Engineer: The target is large ribosomal subunit protein uL11 from Escherichia coli: AKKVQAYVKLQVAAGMANPSPPVGPALGQQGVNIMEFCKAFNAKTDSIEKGLPIPVVITVYADRSFTFVTKTPPAAVLLKKAAGIKSGSGKPNKDKVGKISRAQLQEIAQTKAADMTGADIEAMTRSIEGTARSMGLVVED

The starting minibinder is: PKFRPRKFRNLEEMYDYLIRQYPKFRRLSRRRILRYLREWRRWYKRLSDKEFLEKFYDFLEYQ

Analyst: All structures and outcomes here are computed predictions about the binding interface, not measurements.

Engineer: What happens to predicted binding in the binder's Tyr62Asn variant?

Analyst: The starting design has no reliable placement on the target, so the contacts of Tyr62, in helix 4, are unknown. Predicted binding goes down. This candidate cannot be placed either, leaving no structural explanation.

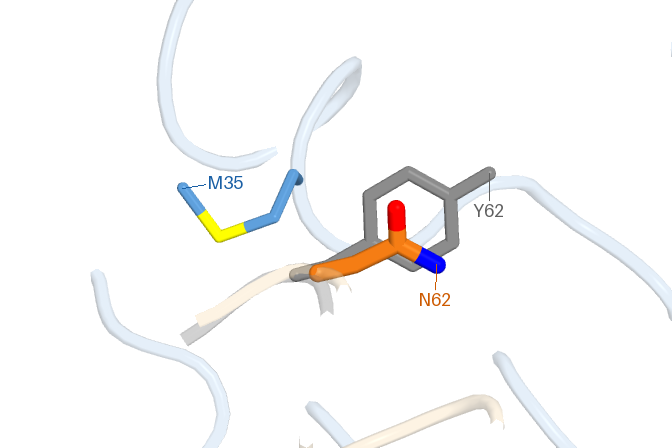
Tyr62Asn, with the old binder overlaid on the new pose, the old side chain gray, the new one orange and target Met35 blue. Throughout, dashed lines are the polar contacts of just the one model drawn; the text counts only contacts that most of the models share.

Engineer: Relative to the starting design, would Glu51Trp in helix 4 be expected to raise or lower binding?

Analyst: Glu51's partners are equally unknown. The substitution is expected to lower binding. The pose remains uncertain, and the starting design stays the incumbent.

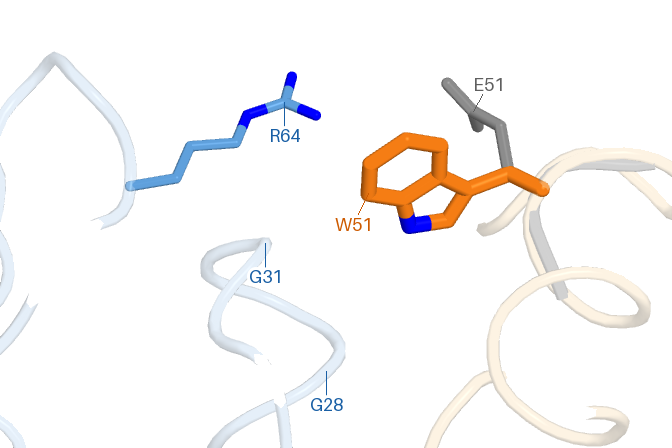
Glu51Trp near target Gly28, Gly31 and Arg64, with the old binder overlaid on the new pose.

Engineer: Is Leu18Ile in helix 1, with Lys55Gln in helix 4, predicted to bring about stronger binding?

Analyst: Neither old residue has known contacts. Yes, far stronger binding is predicted, and this becomes the incumbent. A credible pose emerges, with Gln55 against target Asn33 and Ile18 making no lasting target contact. Neutral glutamine may suit that polar spot, or isoleucine may adjust the binder's own packing; their effects cannot be separated.

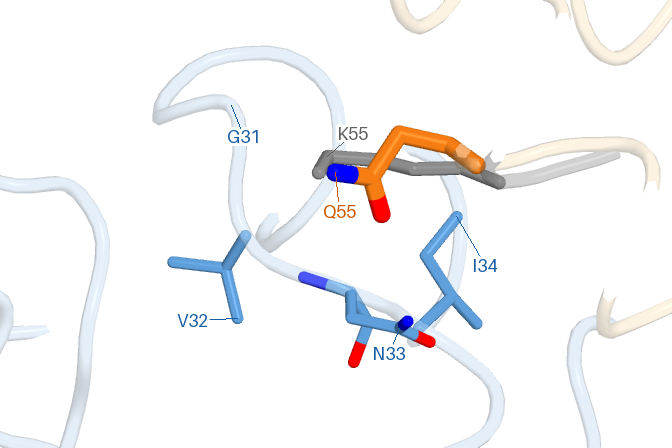
Lys55Gln beside target Gly31, Val32, Asn33 and Ile34.

Engineer: Say whether Glu51Asp with Tyr62Asn raises predicted binding.

Analyst: Glu51 now forms a salt bridge with target Arg64, and Tyr62 rests on target Met35 and Lys39. The pair doesn't raise it; predicted binding is flat, so neither is kept. The shorter Asp51 loses the bridge, and binder Trp40 leaves Met35. Asn62 still touches Met35 and hydrogen-bonds to Lys39, perhaps offsetting those losses.

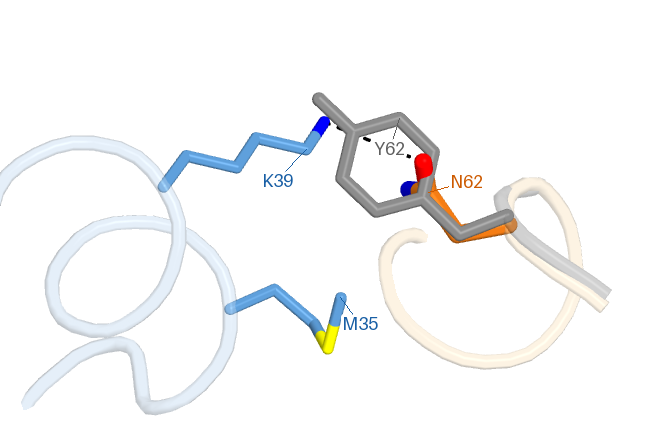
Tyr62Asn with target Met35 and Lys39.

Engineer: Is Trp40Phe with Tyr62Glu expected to make the binder stickier?

Analyst: Trp40, in helix 3, covers target Pro19, Ile34 and Met35, while Tyr62 meets Met35 and Lys39. No, it is predicted to be far less sticky. Glu62 gains a salt bridge to Lys39, but Phe40 and binder Phe59 both lose Met35, and Glu51's bridge to target Arg64 breaks. The smaller ring may cover this hydrophobic patch poorly, though that substitution is not isolated.

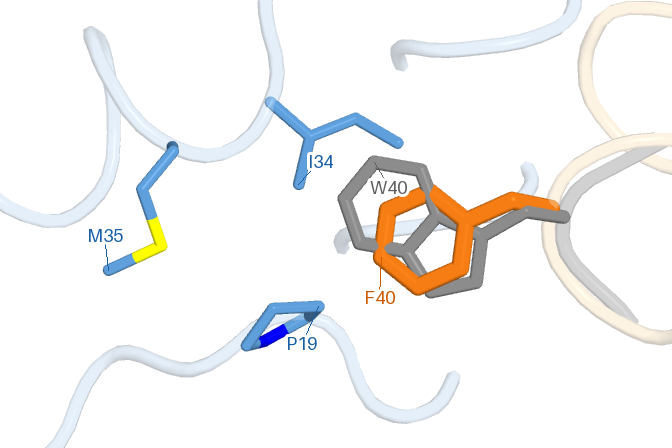
Trp40Phe with target Pro19, Ile34 and Met35.

Engineer: How would Arg4Glu, Tyr17Glu, Lys45Tyr and Glu51Asp together change the interaction?

Analyst: Loop residues Arg4 and Lys45, and Tyr17 in helix 1, have no consistent target partner; Glu51 pairs with target Arg64. The substitutions would slightly strengthen the modelled interaction, and all four carry forward. Tyr45 reaches target Gln29, Asp51 keeps the bridge this time, and binder Leu47 settles against Arg64. Glu4 and Glu17 stay off the interface. The added packing may help, but no single substitution can be credited.

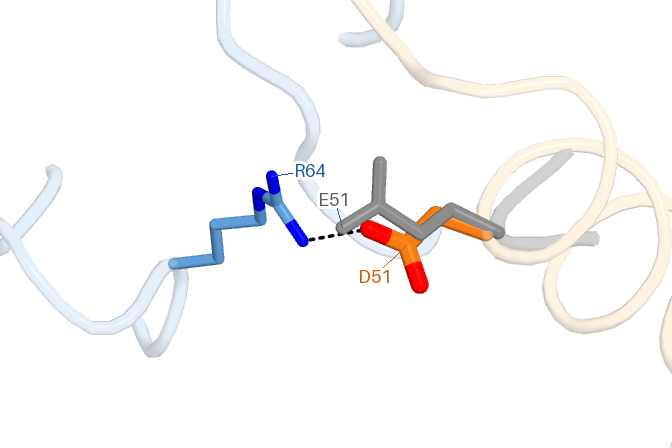
Glu51Asp with target Arg64.

Engineer: What happens to predicted binding with Asp58Ser and Phe59Leu, both in helix 4?

Analyst: Asp58 hydrogen-bonds to target Asn33, and Phe59 lies against target Pro19 and Met35. Predicted binding stays put, as does the incumbent. Ser58 keeps the hydrogen bond and adds Met35 contact, while Leu59 loses Pro19. Binder Leu47 leaves target Arg64, and binder Tyr62 loses a hydrogen bond it had to target Lys39. Gains and losses may cancel.

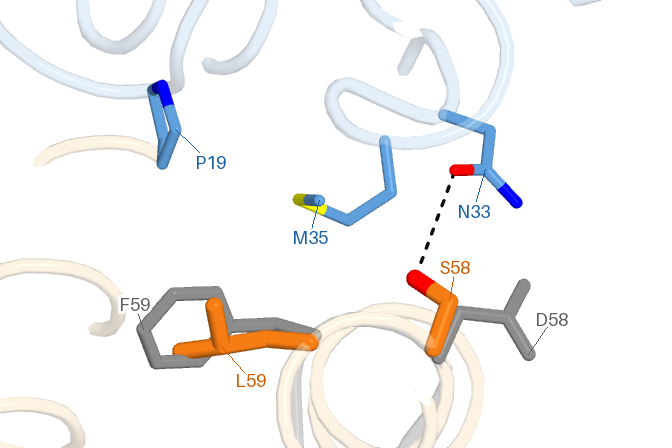
Asp58Ser and Phe59Leu with target Pro19, Asn33 and Met35.

Engineer: Would Asp58Ser alone, replacing that partner of target Asn33, be expected to raise or lower binding?

Analyst: Lower it, by a large predicted margin. Ser58 again touches Asn33 and Met35, but helix 3's contacts rearrange. Binder Trp40 loses target Ile34 and Met35, Trp43 trades target Gly24 for Ser20, and Tyr44 picks up target Gly24 and the Pro19 backbone. That shift may be the cost; serine's own contacts don't explain why it is tolerated alongside Leu59.

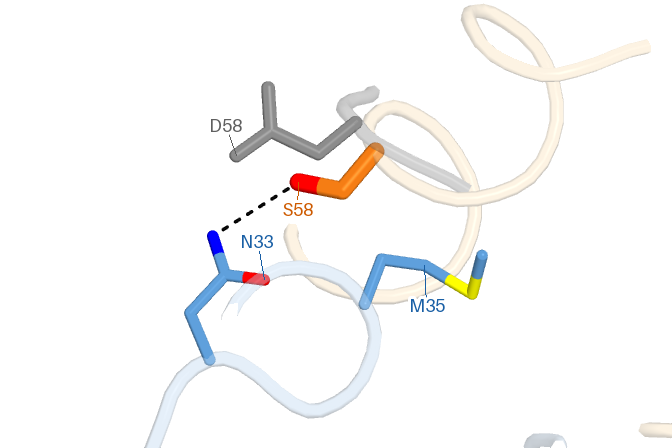
Asp58Ser with target Asn33 and Met35.

Engineer: Is Asp51Gln, removing the charge paired with target Arg64, predicted to bring about stronger binding?

Analyst: No; computed binding roughly matches the incumbent's, so Asp51 stays. Gln51 finds no stable partner, and binder Leu47 also loses Arg64. The bridge seems to contribute little, as is common for charge pairs exposed to water.

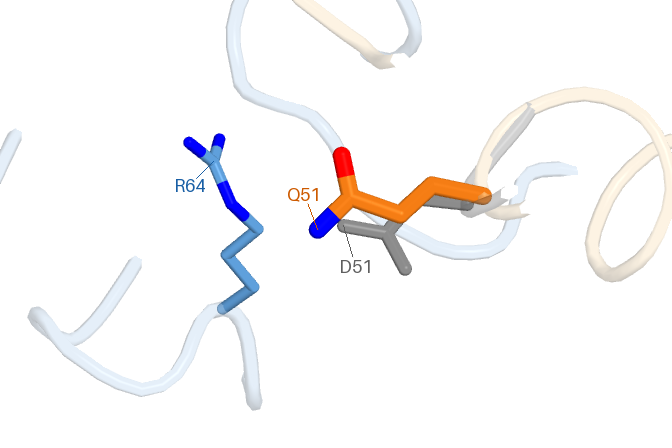
Asp51Gln with target Arg64.

Engineer: Say whether Tyr44His in helix 3 raises computed binding.

Analyst: Tyr44 nestles against target Gly28, Gly31, Val32 and Ile34, hydrogen-bonding to the backbone of the last two. The substitution doesn't raise predicted binding; it lowers it sharply, and no dependable pose remains. Histidine is probably too short to fill that space and reach the backbone as tyrosine's hydroxyl can.

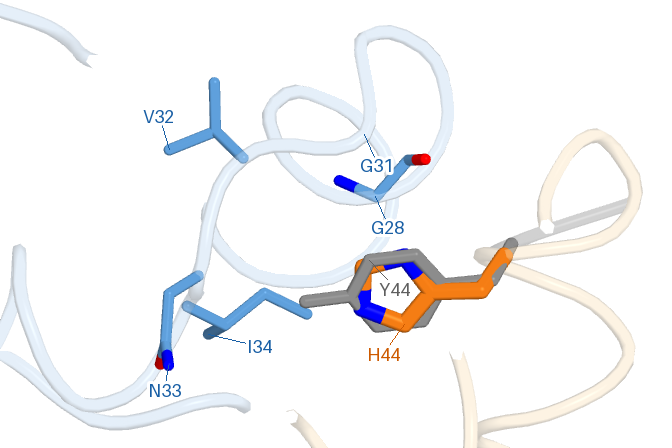
Tyr44His with target Gly28, Gly31, Val32, Asn33 and Ile34.

Engineer: Are Arg32Glu, Phe56Val, Asp58Ser and Tyr62Asn expected to make the binder stickier?

Analyst: Binder Arg32 in helix 3 and Phe56 in helix 4 lack persistent target contacts. Asp58 bonds to target Asn33, and Tyr62 engages target Met35 and Lys39. No, it is predicted to be far less sticky, with no trustworthy placement. Ser58 may contribute, and losing Phe56 might loosen the fold, but the cause is unresolved.

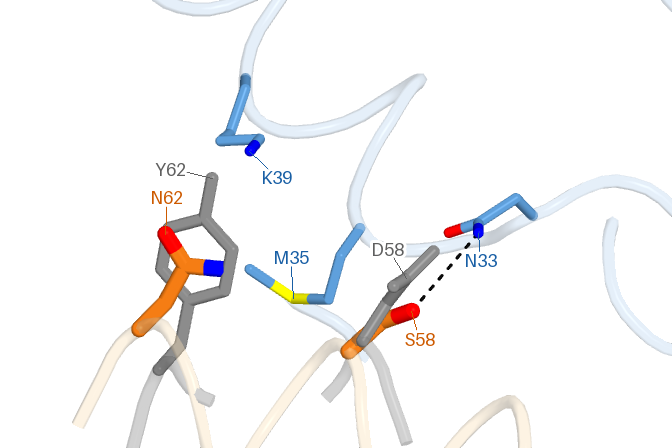
Tyr62Asn and Asp58Ser with target Asn33, Met35 and Lys39.

Engineer: How would Leu11Phe, Asp51Glu, Asp58Ser and Tyr62Glu change the interaction?

Analyst: Leu11, in helix 1, is off the interface. Asp51 meets target Arg64, Asp58 target Asn33, and Tyr62 target Met35 and Lys39. The modelled interaction would hardly change, so the incumbent stands. Phe11 stays uninvolved, the others keep their partners, Ser58 adds Met35, and Glu62 bridges to Lys39. Binder Leu47 moves from Arg64 to target Gly31. Something here apparently offsets serine's penalty, possibly the new charge pair.

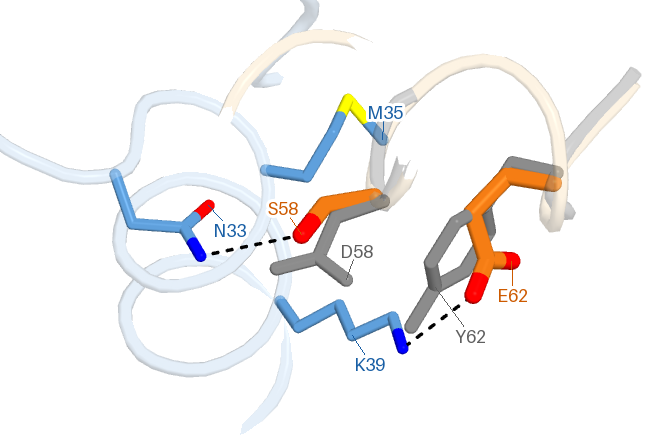
Tyr62Glu and Asp58Ser with target Asn33, Met35 and Lys39.

Engineer: What happens to predicted binding with Tyr45Pro, Asp58Ser, Phe59Leu and Tyr62Glu?

Analyst: Tyr45 touches target Gln29, while the other three span target Pro19, Asn33, Met35 and Lys39. Predicted binding goes down steeply. Pro45 retains Gln29, Leu59 adds target Ile34, Glu62 bridges to Lys39, and binder Gln55 hydrogen-bonds to Asn33. However, Ser58 only grazes Asn33 and Met35, and binder Trp40 loses its whole hydrophobic patch, which plausibly outweighs the gains.

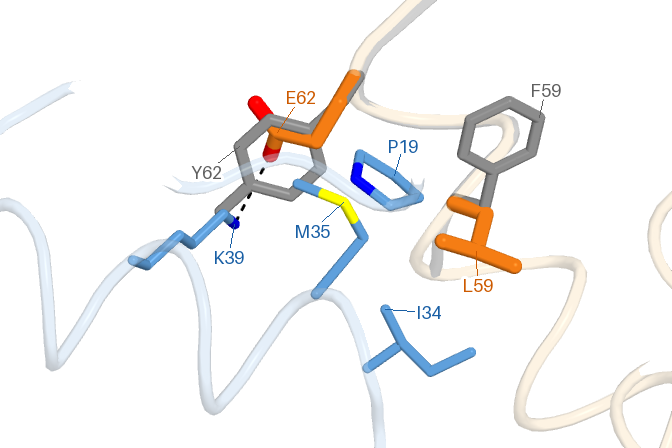
Phe59Leu and Tyr62Glu with target Pro19, Ile34, Met35 and Lys39.

Engineer: Relative to the incumbent, would Tyr62Glu alone be expected to raise or lower binding?

Analyst: Tyr62 leans on target Met35 and Lys39, hydrogen-bonding to the lysine. The substitution is expected to raise binding slightly, and it is kept. Glu62 preserves both packing contacts and replaces the hydrogen bond with a salt bridge, probably a better match for lysine's positive charge. This also points to Trp40Phe as the liability in their earlier pairing, although the background differs.

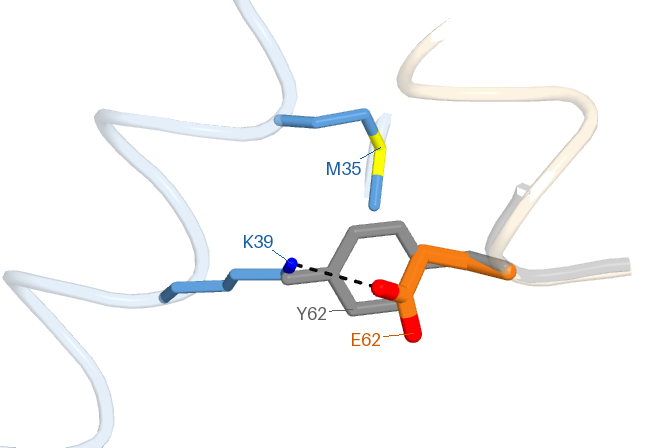
Tyr62Glu with target Met35 and Lys39.

Engineer: Are Trp40Leu, Glu54Lys, Phe56Ile and Glu62Tyr predicted to bring about stronger binding?

Analyst: Trp40 covers target Pro19, Ile34 and Met35, and Glu62 holds target Met35 and Lys39. Glu54 and Phe56, in helix 4, have no regular target partner. No, predicted binding weakens greatly, and the pose becomes uncertain. Losing tryptophan's broad ring is a plausible cause, but the four substitutions are confounded.

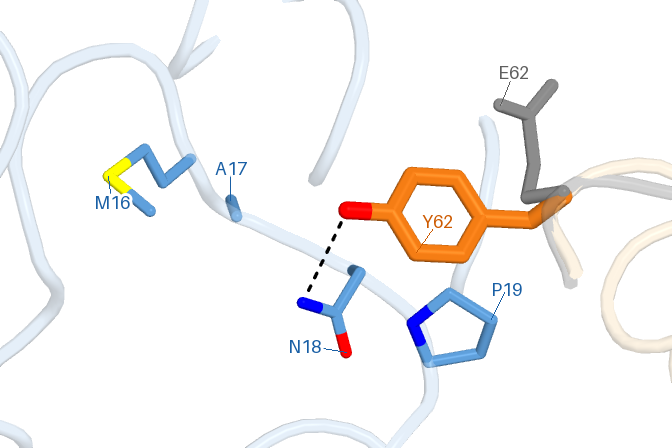
Glu62Tyr near target Met16, Ala17, Asn18 and Pro19, with the old binder overlaid on the new pose.

Engineer: Which candidate is best overall?

Analyst: The one carrying Arg4Glu, Tyr17Glu, Leu18Ile, Lys45Tyr, Glu51Asp, Lys55Gln and Tyr62Glu. It is predicted to bind far better than the start, with moderate confidence in its interface.

Its sequence is: PKFEPRKFRNLEEMYDEIIRQYPKFRRLSRRRILRYLREWRRWYYRLSDKDFLEQFYDFLEEQ

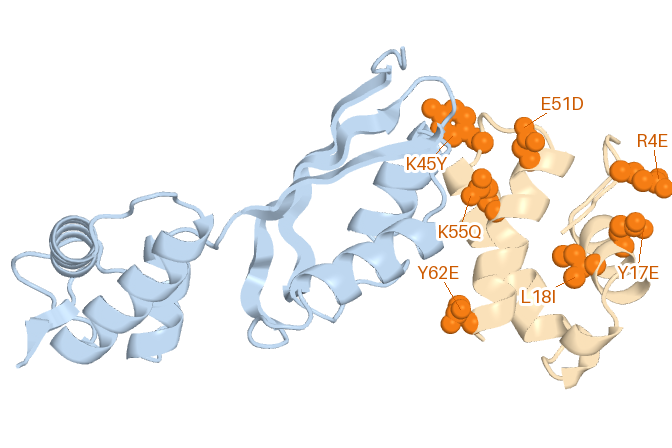
The final complex, with the target pale blue, the binder pale orange and side chains that differ from the start as orange spheres.

Engineer: What does this target want from a binder?

Analyst: The predictions favor large aromatics on helix 3: Trp40 over target Pro19, Ile34 and Met35, Trp43 across the target's proline-rich stretch from Pro19 to Pro25, and Tyr44 bonding to the backbone of target Val32 and Ile34. In the following loop, Tyr45 and Leu47 add packing.

On helix 4, they favor hydrogen-bonding Gln55 and Asp58 around target Asn33, a hydrophobic residue at 59 against target Met35 and, modestly, Glu62 opposite target Lys39. The charge at binder position 51 appears dispensable.

They disfavor histidine at 44 and, less certainly, smaller side chains at 40. Serine at 58 is tolerated only in some combinations, and a new salt bridge does not appear to make up for disturbed aromatic packing.